# Shaping a nanobody against a Streptomyces helix-turn-helix regulator

The starting design is a 124-residue nanobody that has no reliably predicted position on its target, a helix-turn-helix transcriptional regulator from Streptomyces. Every structure and binding effect here comes from computation, not measurement.

Target: MSPSLLSQRDAAAVCGVSRSTIRRRRDAGRFPNAVQDGVLGWLIPEDDLRAAGLQLSRSAVPAGRIEAD

Starting nanobody: QVQLQESGGGLVQAGGSLRLSCTVSGRTSENYVDGWFRQAAGKGREFVAAMRGSNGKTYHTDSVKGRFTISKDSAKNTMYLQMNSLKPEDTAVYYCAHGEYYYSGGYYTFDYNWGQGTQVTVSS

The predicted pose of the binder on its target:
Amino acid sequence: MSPSLLSQRDAAAVCGVSRSTIRRRRDAGRFPNAVQDGVLGWLIPEDDLRAAGLQLSRSAVPAGRIEAD
Amino acid sequence: QVQLQESGGGLVQAGGSLRLSCTVSGRTSENYVDGWFRQAAGKGREFVAAMRGSNGKTYHTDSVKGRFTISKDSAKNTMYLQMNSLKPEDTAVYYCAHGEYYYSGGYYTFDYNWGQGTQVTVSS
């Protein structure tokens, strides 16, 4: 299983669906390896998105710093 | 590669205390969150507490506020979870976690690394 995860907002964008679609599928148990992080929010593995039948836009592996908080 | 080593789990009577330790090595980003999750038998892994690396701000789930305290010793690359007033409901495997995040291509990607887990058992 890939350790790479996306926020619900970014999962929606990458999959081309609404944020509410992602949330509803998560609530229905379609993303069994999702993590609810108290700081970072809900994080959904890319593999779970694919297993649920969603298609992801390919993304580059990031190399730079990202703003915290 | 990020590596995590937990210690400090065990058996304790209700009302007792334990301190868990986690040594984190191999960080690849300044943007990270270190924390603790737990998994009770037959349940999913749940968030317990975390500390954001950039500012040291701490977060605790409601059921442990006032009883559990997360802290760190930056010189030792070690994070701690002080667990006081333990209840049988706190029985679980506790996992140290290291989440790094980065932005590329218009979105954030998160990489989570987990320790092996340490059993905490609270007897009534």

Numbering is sequential along each chain, not by antibody convention. Each step alters the incumbent, the best design so far, and all substitutions are in the nanobody.

## The three CDR loops

Step 1 tries V33Y in CDR1, and the predicted binding verdict is unfavorable. A small branched side chain becomes a large aromatic one, but neither design docks convincingly, so contacts cannot explain the loss.

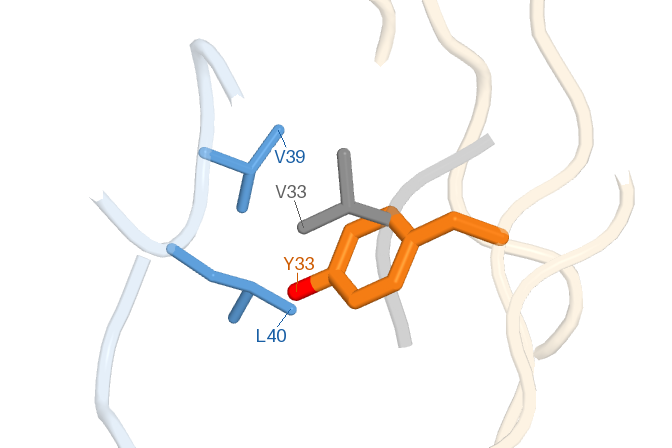
V33Y with target V39 and L40, showing the old side chain in gray, the new in orange and target residues in blue. Throughout, dashed lines are the polar contacts of just the one model drawn; only those that persist from model to model count as bonds in the text.

Step 2 combines Y59D in CDR2 with Y107N in CDR3, and modelled affinity probably sinks below the incumbent's. Two aromatic rings give way to small polar groups. The pose remains uncertain, and neither substitution can be singled out.

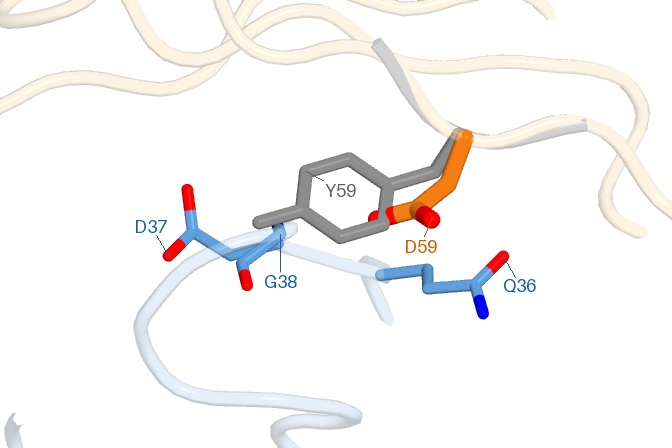
An overlay of Y59D with target Q36, D37 and G38.

Step 3, Y101L in CDR3, is a step backward in predicted binding. Leucine keeps hydrophobic character while giving up the ring and hydroxyl. With no settled pose, the reason is unclear.

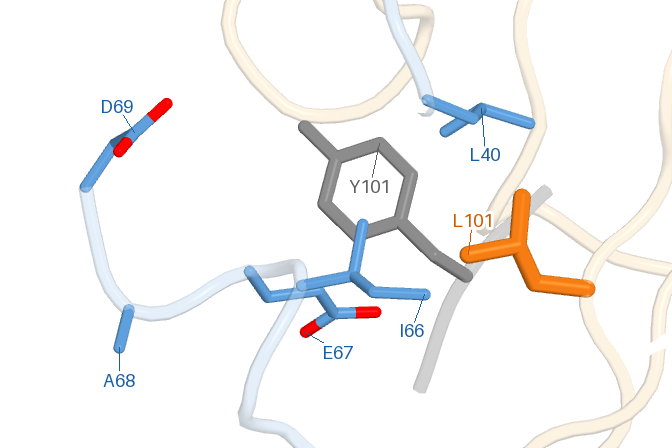
Y101L with target L40 and I66 to D69.

Step 4 places F110Y and D111E in CDR3, shifting predicted binding favorably. A defined pose emerges. Y110 forms a backbone-to-backbone hydrogen bond with target L5 and rests against target L5, L6, L40 and L43, a hydrophobic patch well suited to a ring. E111 only brushes target S2 to L5. The credit is shared, and both substitutions enter the incumbent.

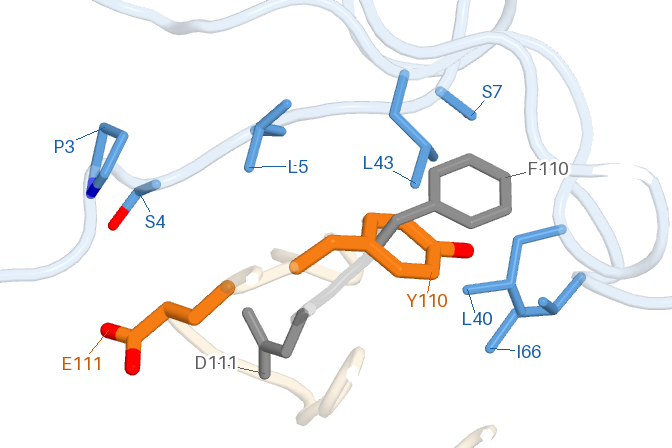
F110Y and D111E with target P3, S4, L5, L40 and L43.

## Around the target's V39–L40 loop

Step 5 tries V33I, and the computed verdict is unfavorable. V33 lies against target V39 and L40, whereas the isoleucine variant has no dependable pose. The contacts do not explain why one extra carbon should cost so much beside hydrophobic partners.

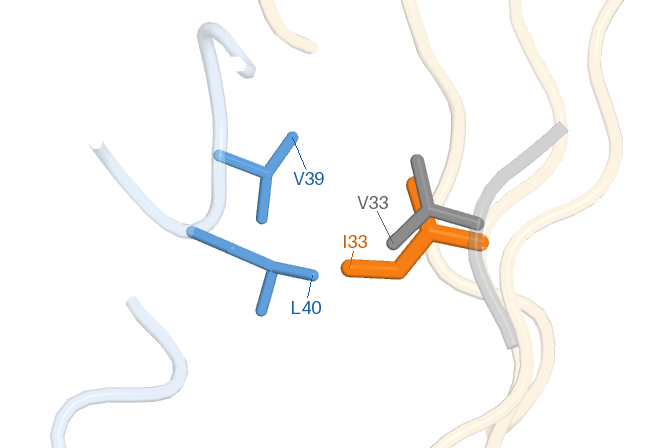
V33I with target V39 and L40.

Step 6 makes R52I in CDR2, and predicted affinity probably falls below the incumbent's. R52 only grazes target V39 and L40, yet docking becomes uncertain without it. Arginine's reach or charge may matter more than those light contacts suggest.

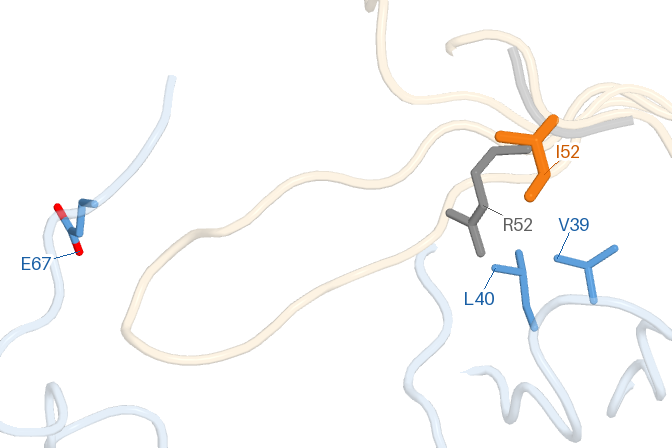
R52I with target V39, L40 and E67.

## CDR3 and its neighboring loops

Step 7 pairs G105D with Y107M, a setback in modelled binding. G105 has no consistent partner, while Y107 covers target L6 and the helical residues D10 and V14. The variant loses its defined pose. Removing the ring could be responsible, as could replacing a flexible glycine with an acid.

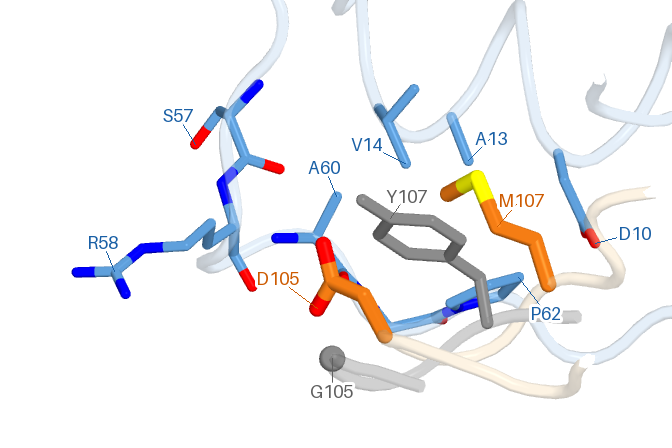
An overlay of Y107M and G105D with target D10, A13, V14 and R58.

Step 8 introduces Y107Q alone, which moves predicted binding unfavorably. The contacts with target L6, D10 and V14 give way to an unresolved pose. Since asparagine and methionine also appear here in losing variants, this surface probably prefers a broad aromatic side chain.

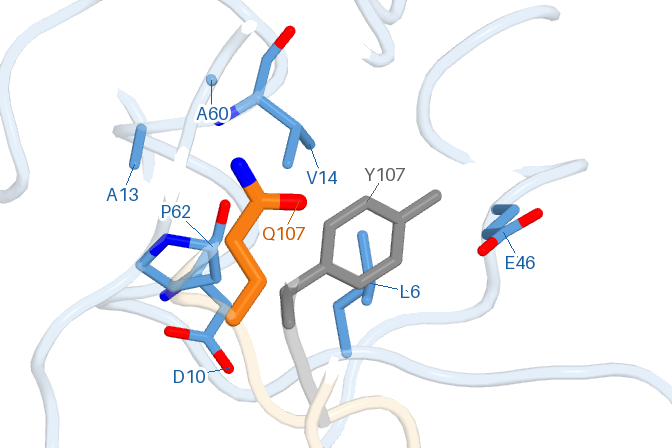
An overlay of Y107Q with target L6, D10, A13 and V14.

Step 9 joins V33Y to Y102D in CDR3, and the predicted verdict is unfavorable. V33 touches target V39 and L40, Y102 has no lasting contact, and the variant cannot be placed reliably. Either substitution could be the cause.

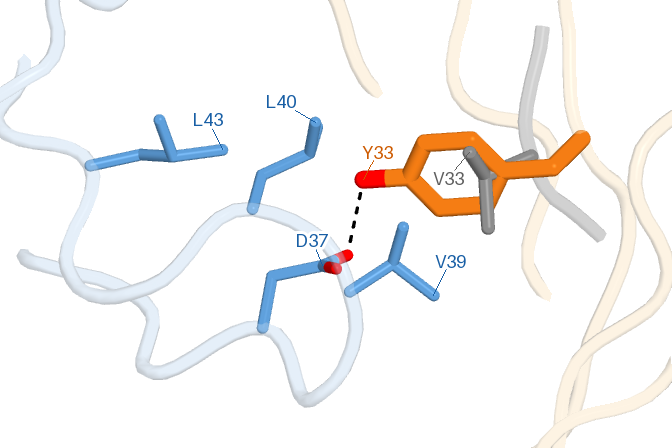
V33Y with target D37, V39, L40 and L43.

Step 10 makes R52D, and computed affinity probably sinks far below the incumbent's. Arginine's light touch on target V39 and L40 gives way to an uncertain pose. Reversing the charge costs more than removing it, perhaps because aspartate is repelled by acidic target residues such as E67.

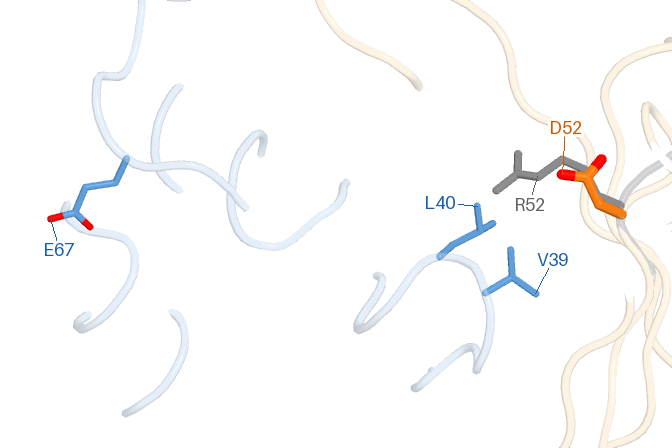
R52D with target V39, L40 and E67.

Step 11 combines V33M with Y110F and loses ground in predicted binding. The substitutions alter both the contact with target V39 and L40 and the ring on the target's leucine patch. No clear pose survives, and the two effects cannot be separated.

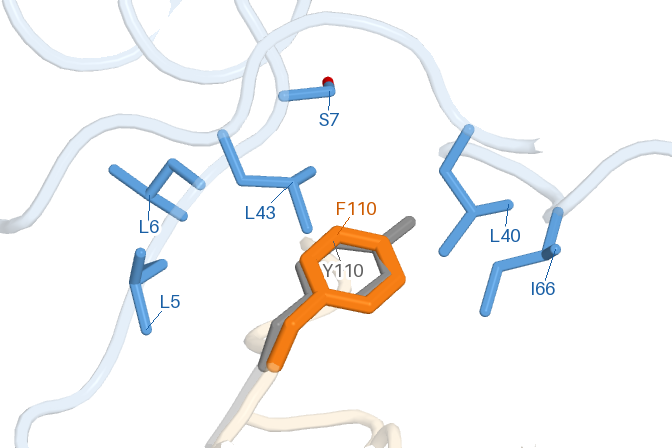
Y110F with target L5, L6, L40 and L43.

Step 12 pairs V33Y with Y110F, shifting modelled binding unfavorably. The same contacts are at stake, and docking is again uncertain. Both variants that restore phenylalanine lose, hinting that the tyrosine hydroxyl matters. However, both also change position 33, and Y110's hydrogen bond to target L5 uses only backbone atoms.

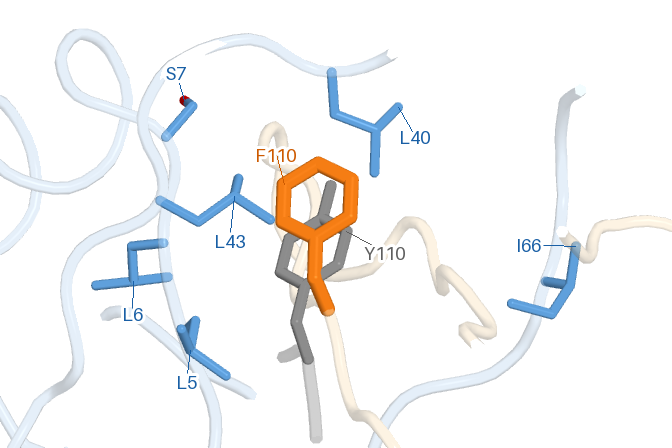
Y110F with target L5, L6, S7 and L43.

## The target's N-terminal segment

Step 13 tries T109I in CDR3, and the predicted verdict is strongly favorable. Threonine skims target L5, L6 and E46, whereas isoleucine settles against target S4. Elsewhere, nanobody Y112 leaves target L40 and nanobody W114 leaves target V35. Both side chains at 109 are beta-branched, so the less polar one may simply bury more easily, though the contacts hardly explain so large a gain. I109 is carried forward.

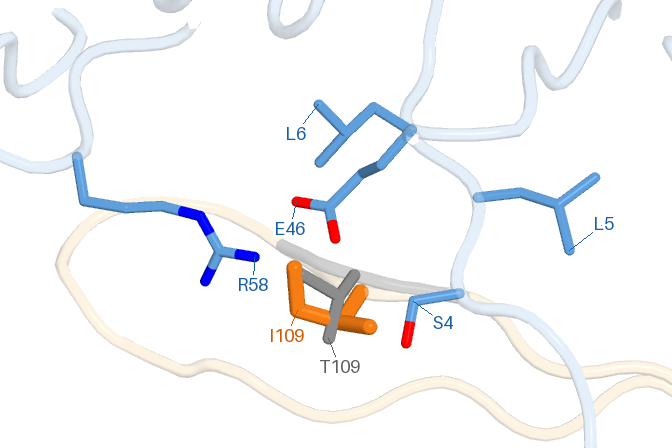
T109I with target S4, L5, L6 and E46.

Step 14 combines S54D in CDR2 with Y110R, and modelled affinity probably drops far below the incumbent's. S54 had hydrogen-bonded to target D69, while Y110 held the leucine patch and the backbone of target L5. The variant has no trustworthy pose. An acid facing an acid and a charge among leucines are both plausible causes.

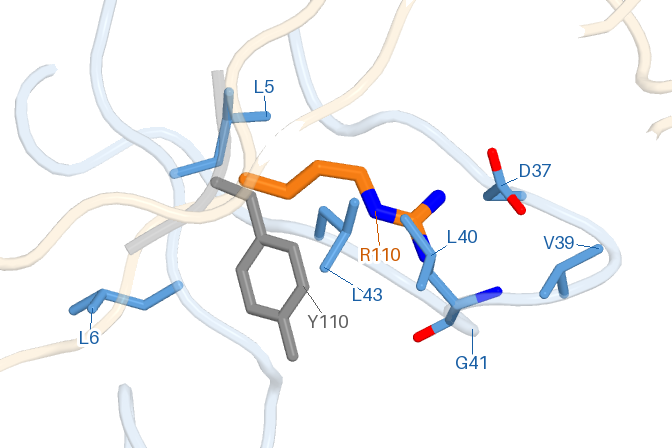
An overlay of Y110R with target L5, L6, L40 and L43.

## The target's tail and central loop

Step 15, Y103W in CDR3, is neither a clear gain nor a clear loss in predicted binding. Tyrosine leans on target I66, while tryptophan finds no regular partner, suggesting that this contact contributes little. The incumbent keeps Y103.

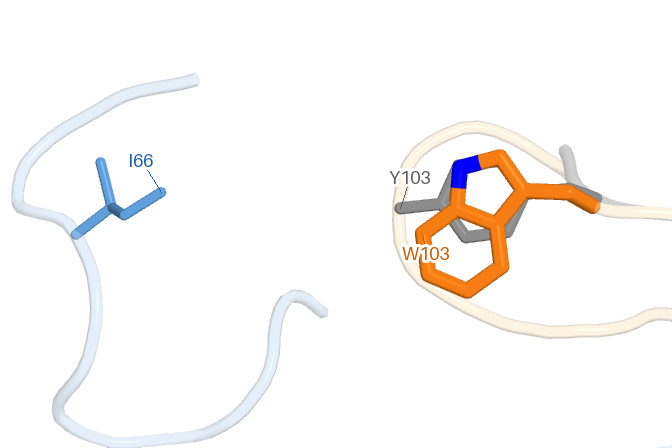
Y103W with target I66.

Step 16 introduces R52M, which shifts computed binding unfavorably. Arginine lightly meets target V39, L40, A68 and D69, while methionine sits against V39 alone. Nanobody Y107, Y112 and W114 gain contacts with target A13, L40 and V35, respectively, while nanobody Y101 loses target L40 and Y112 loses target V35. Every replacement tried at 52 loses, consistent with a positive charge suiting the target's acidic tail.

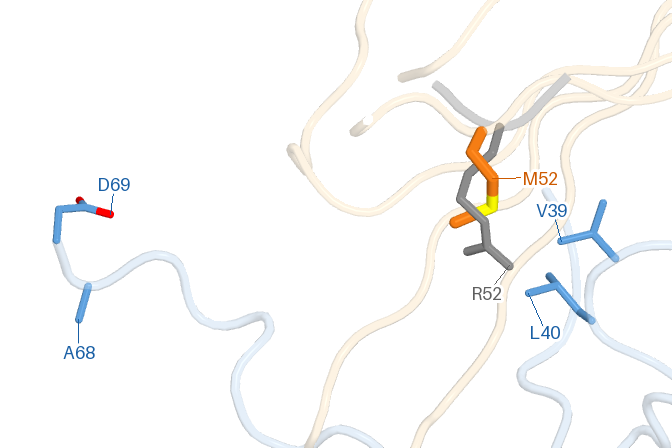
R52M with target V39, L40, A68 and D69.

Step 17 tries G99L at the base of CDR3, and the predicted verdict is favorable. Glycine makes no sustained contact, but leucine reaches target L40 and L43, plausibly filling space beside the hydrophobic patch. Nanobody Y112 gains target L5, while V33 loses target L40 and framework residues F37 and F47 lose target D37. L99 joins the incumbent.

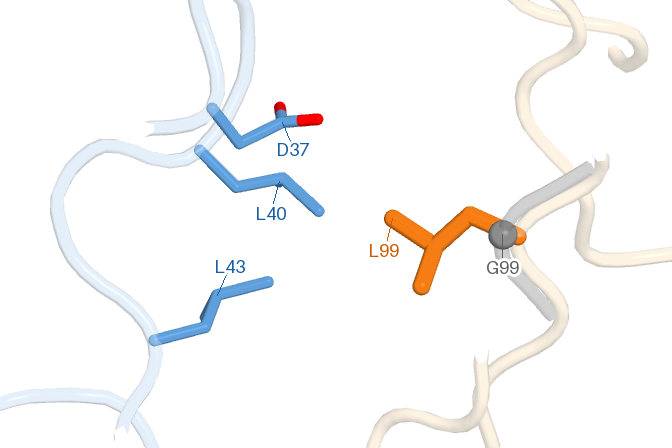
G99L with target D37, L40 and L43.

Step 18 makes V33Y, and predicted affinity probably rises above the incumbent's. Valine now reaches only target V39, whereas tyrosine spans V39 and L40, and nanobody F47 also gains target V39. Y33 is kept. The same substitution lost in the starting design and in two pairs, so its value seems to depend on its surroundings, perhaps including L99 and I109.

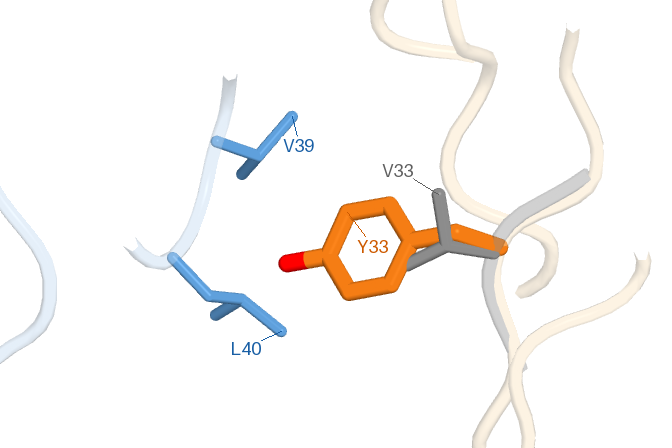
An overlay of V33Y with target V39 and L40.

## The interface as a whole

The best design carries V33Y, G99L, T109I, F110Y and D111E. Its predicted binding is far better than the start's, and its interface is modelled with confidence.

Final nanobody: QVQLQESGGGLVQAGGSLRLSCTVSGRTSENYYDGWFRQAAGKGREFVAAMRGSNGKTYHTDSVKGRFTISKDSAKNTMYLQMNSLKPEDTAVYYCAHLEYYYSGGYYIYEYNWGQGTQVTVSS

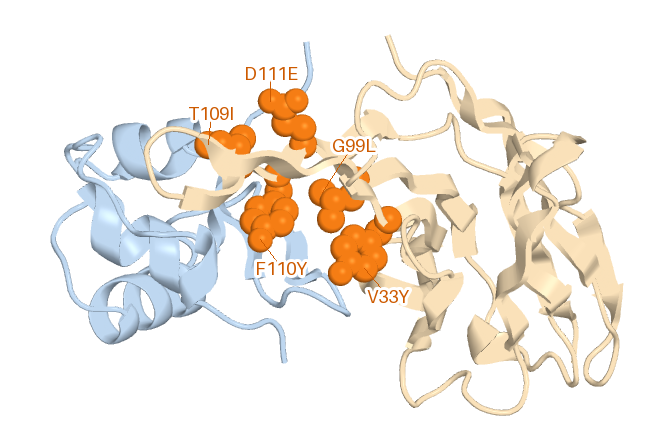
The final complex, with the target pale blue, the nanobody pale orange and side chains that differ from the start as orange spheres.

The predictions favor a CDR3 that follows the target's N-terminal segment and covers its leucines. Nanobody Y110 is central, hydrogen-bonding to the backbone of target L5 and contacting L5, L6, L40 and L43. Nanobody Y107 lays its ring over target L6, D10, V14 and R58, and Y112 meets target L5, V35 and L43. Hydrophobic side chains are favored at nanobody positions 109 and 99, although L99's contacts do not stand out in the final model.

Hydrogen bonds border this core: nanobody Y108's backbone to target D10, E111 to target S4, Y112 to target D37, and both N113 and Y112's backbone to target S2. Aromatic side chains cover the target's V35–L40 stretch, with nanobody Y33, F47 and Y59 around target V39 and nanobody F37 against target V35.

The models favor keeping arginine at 52 and tyrosine at 107 and 110, and enlarging position 33 to tyrosine once CDR3 is remodelled. They argue against an acid at 52 and, less certainly, against an acid at 54 or a charge among the target's leucines.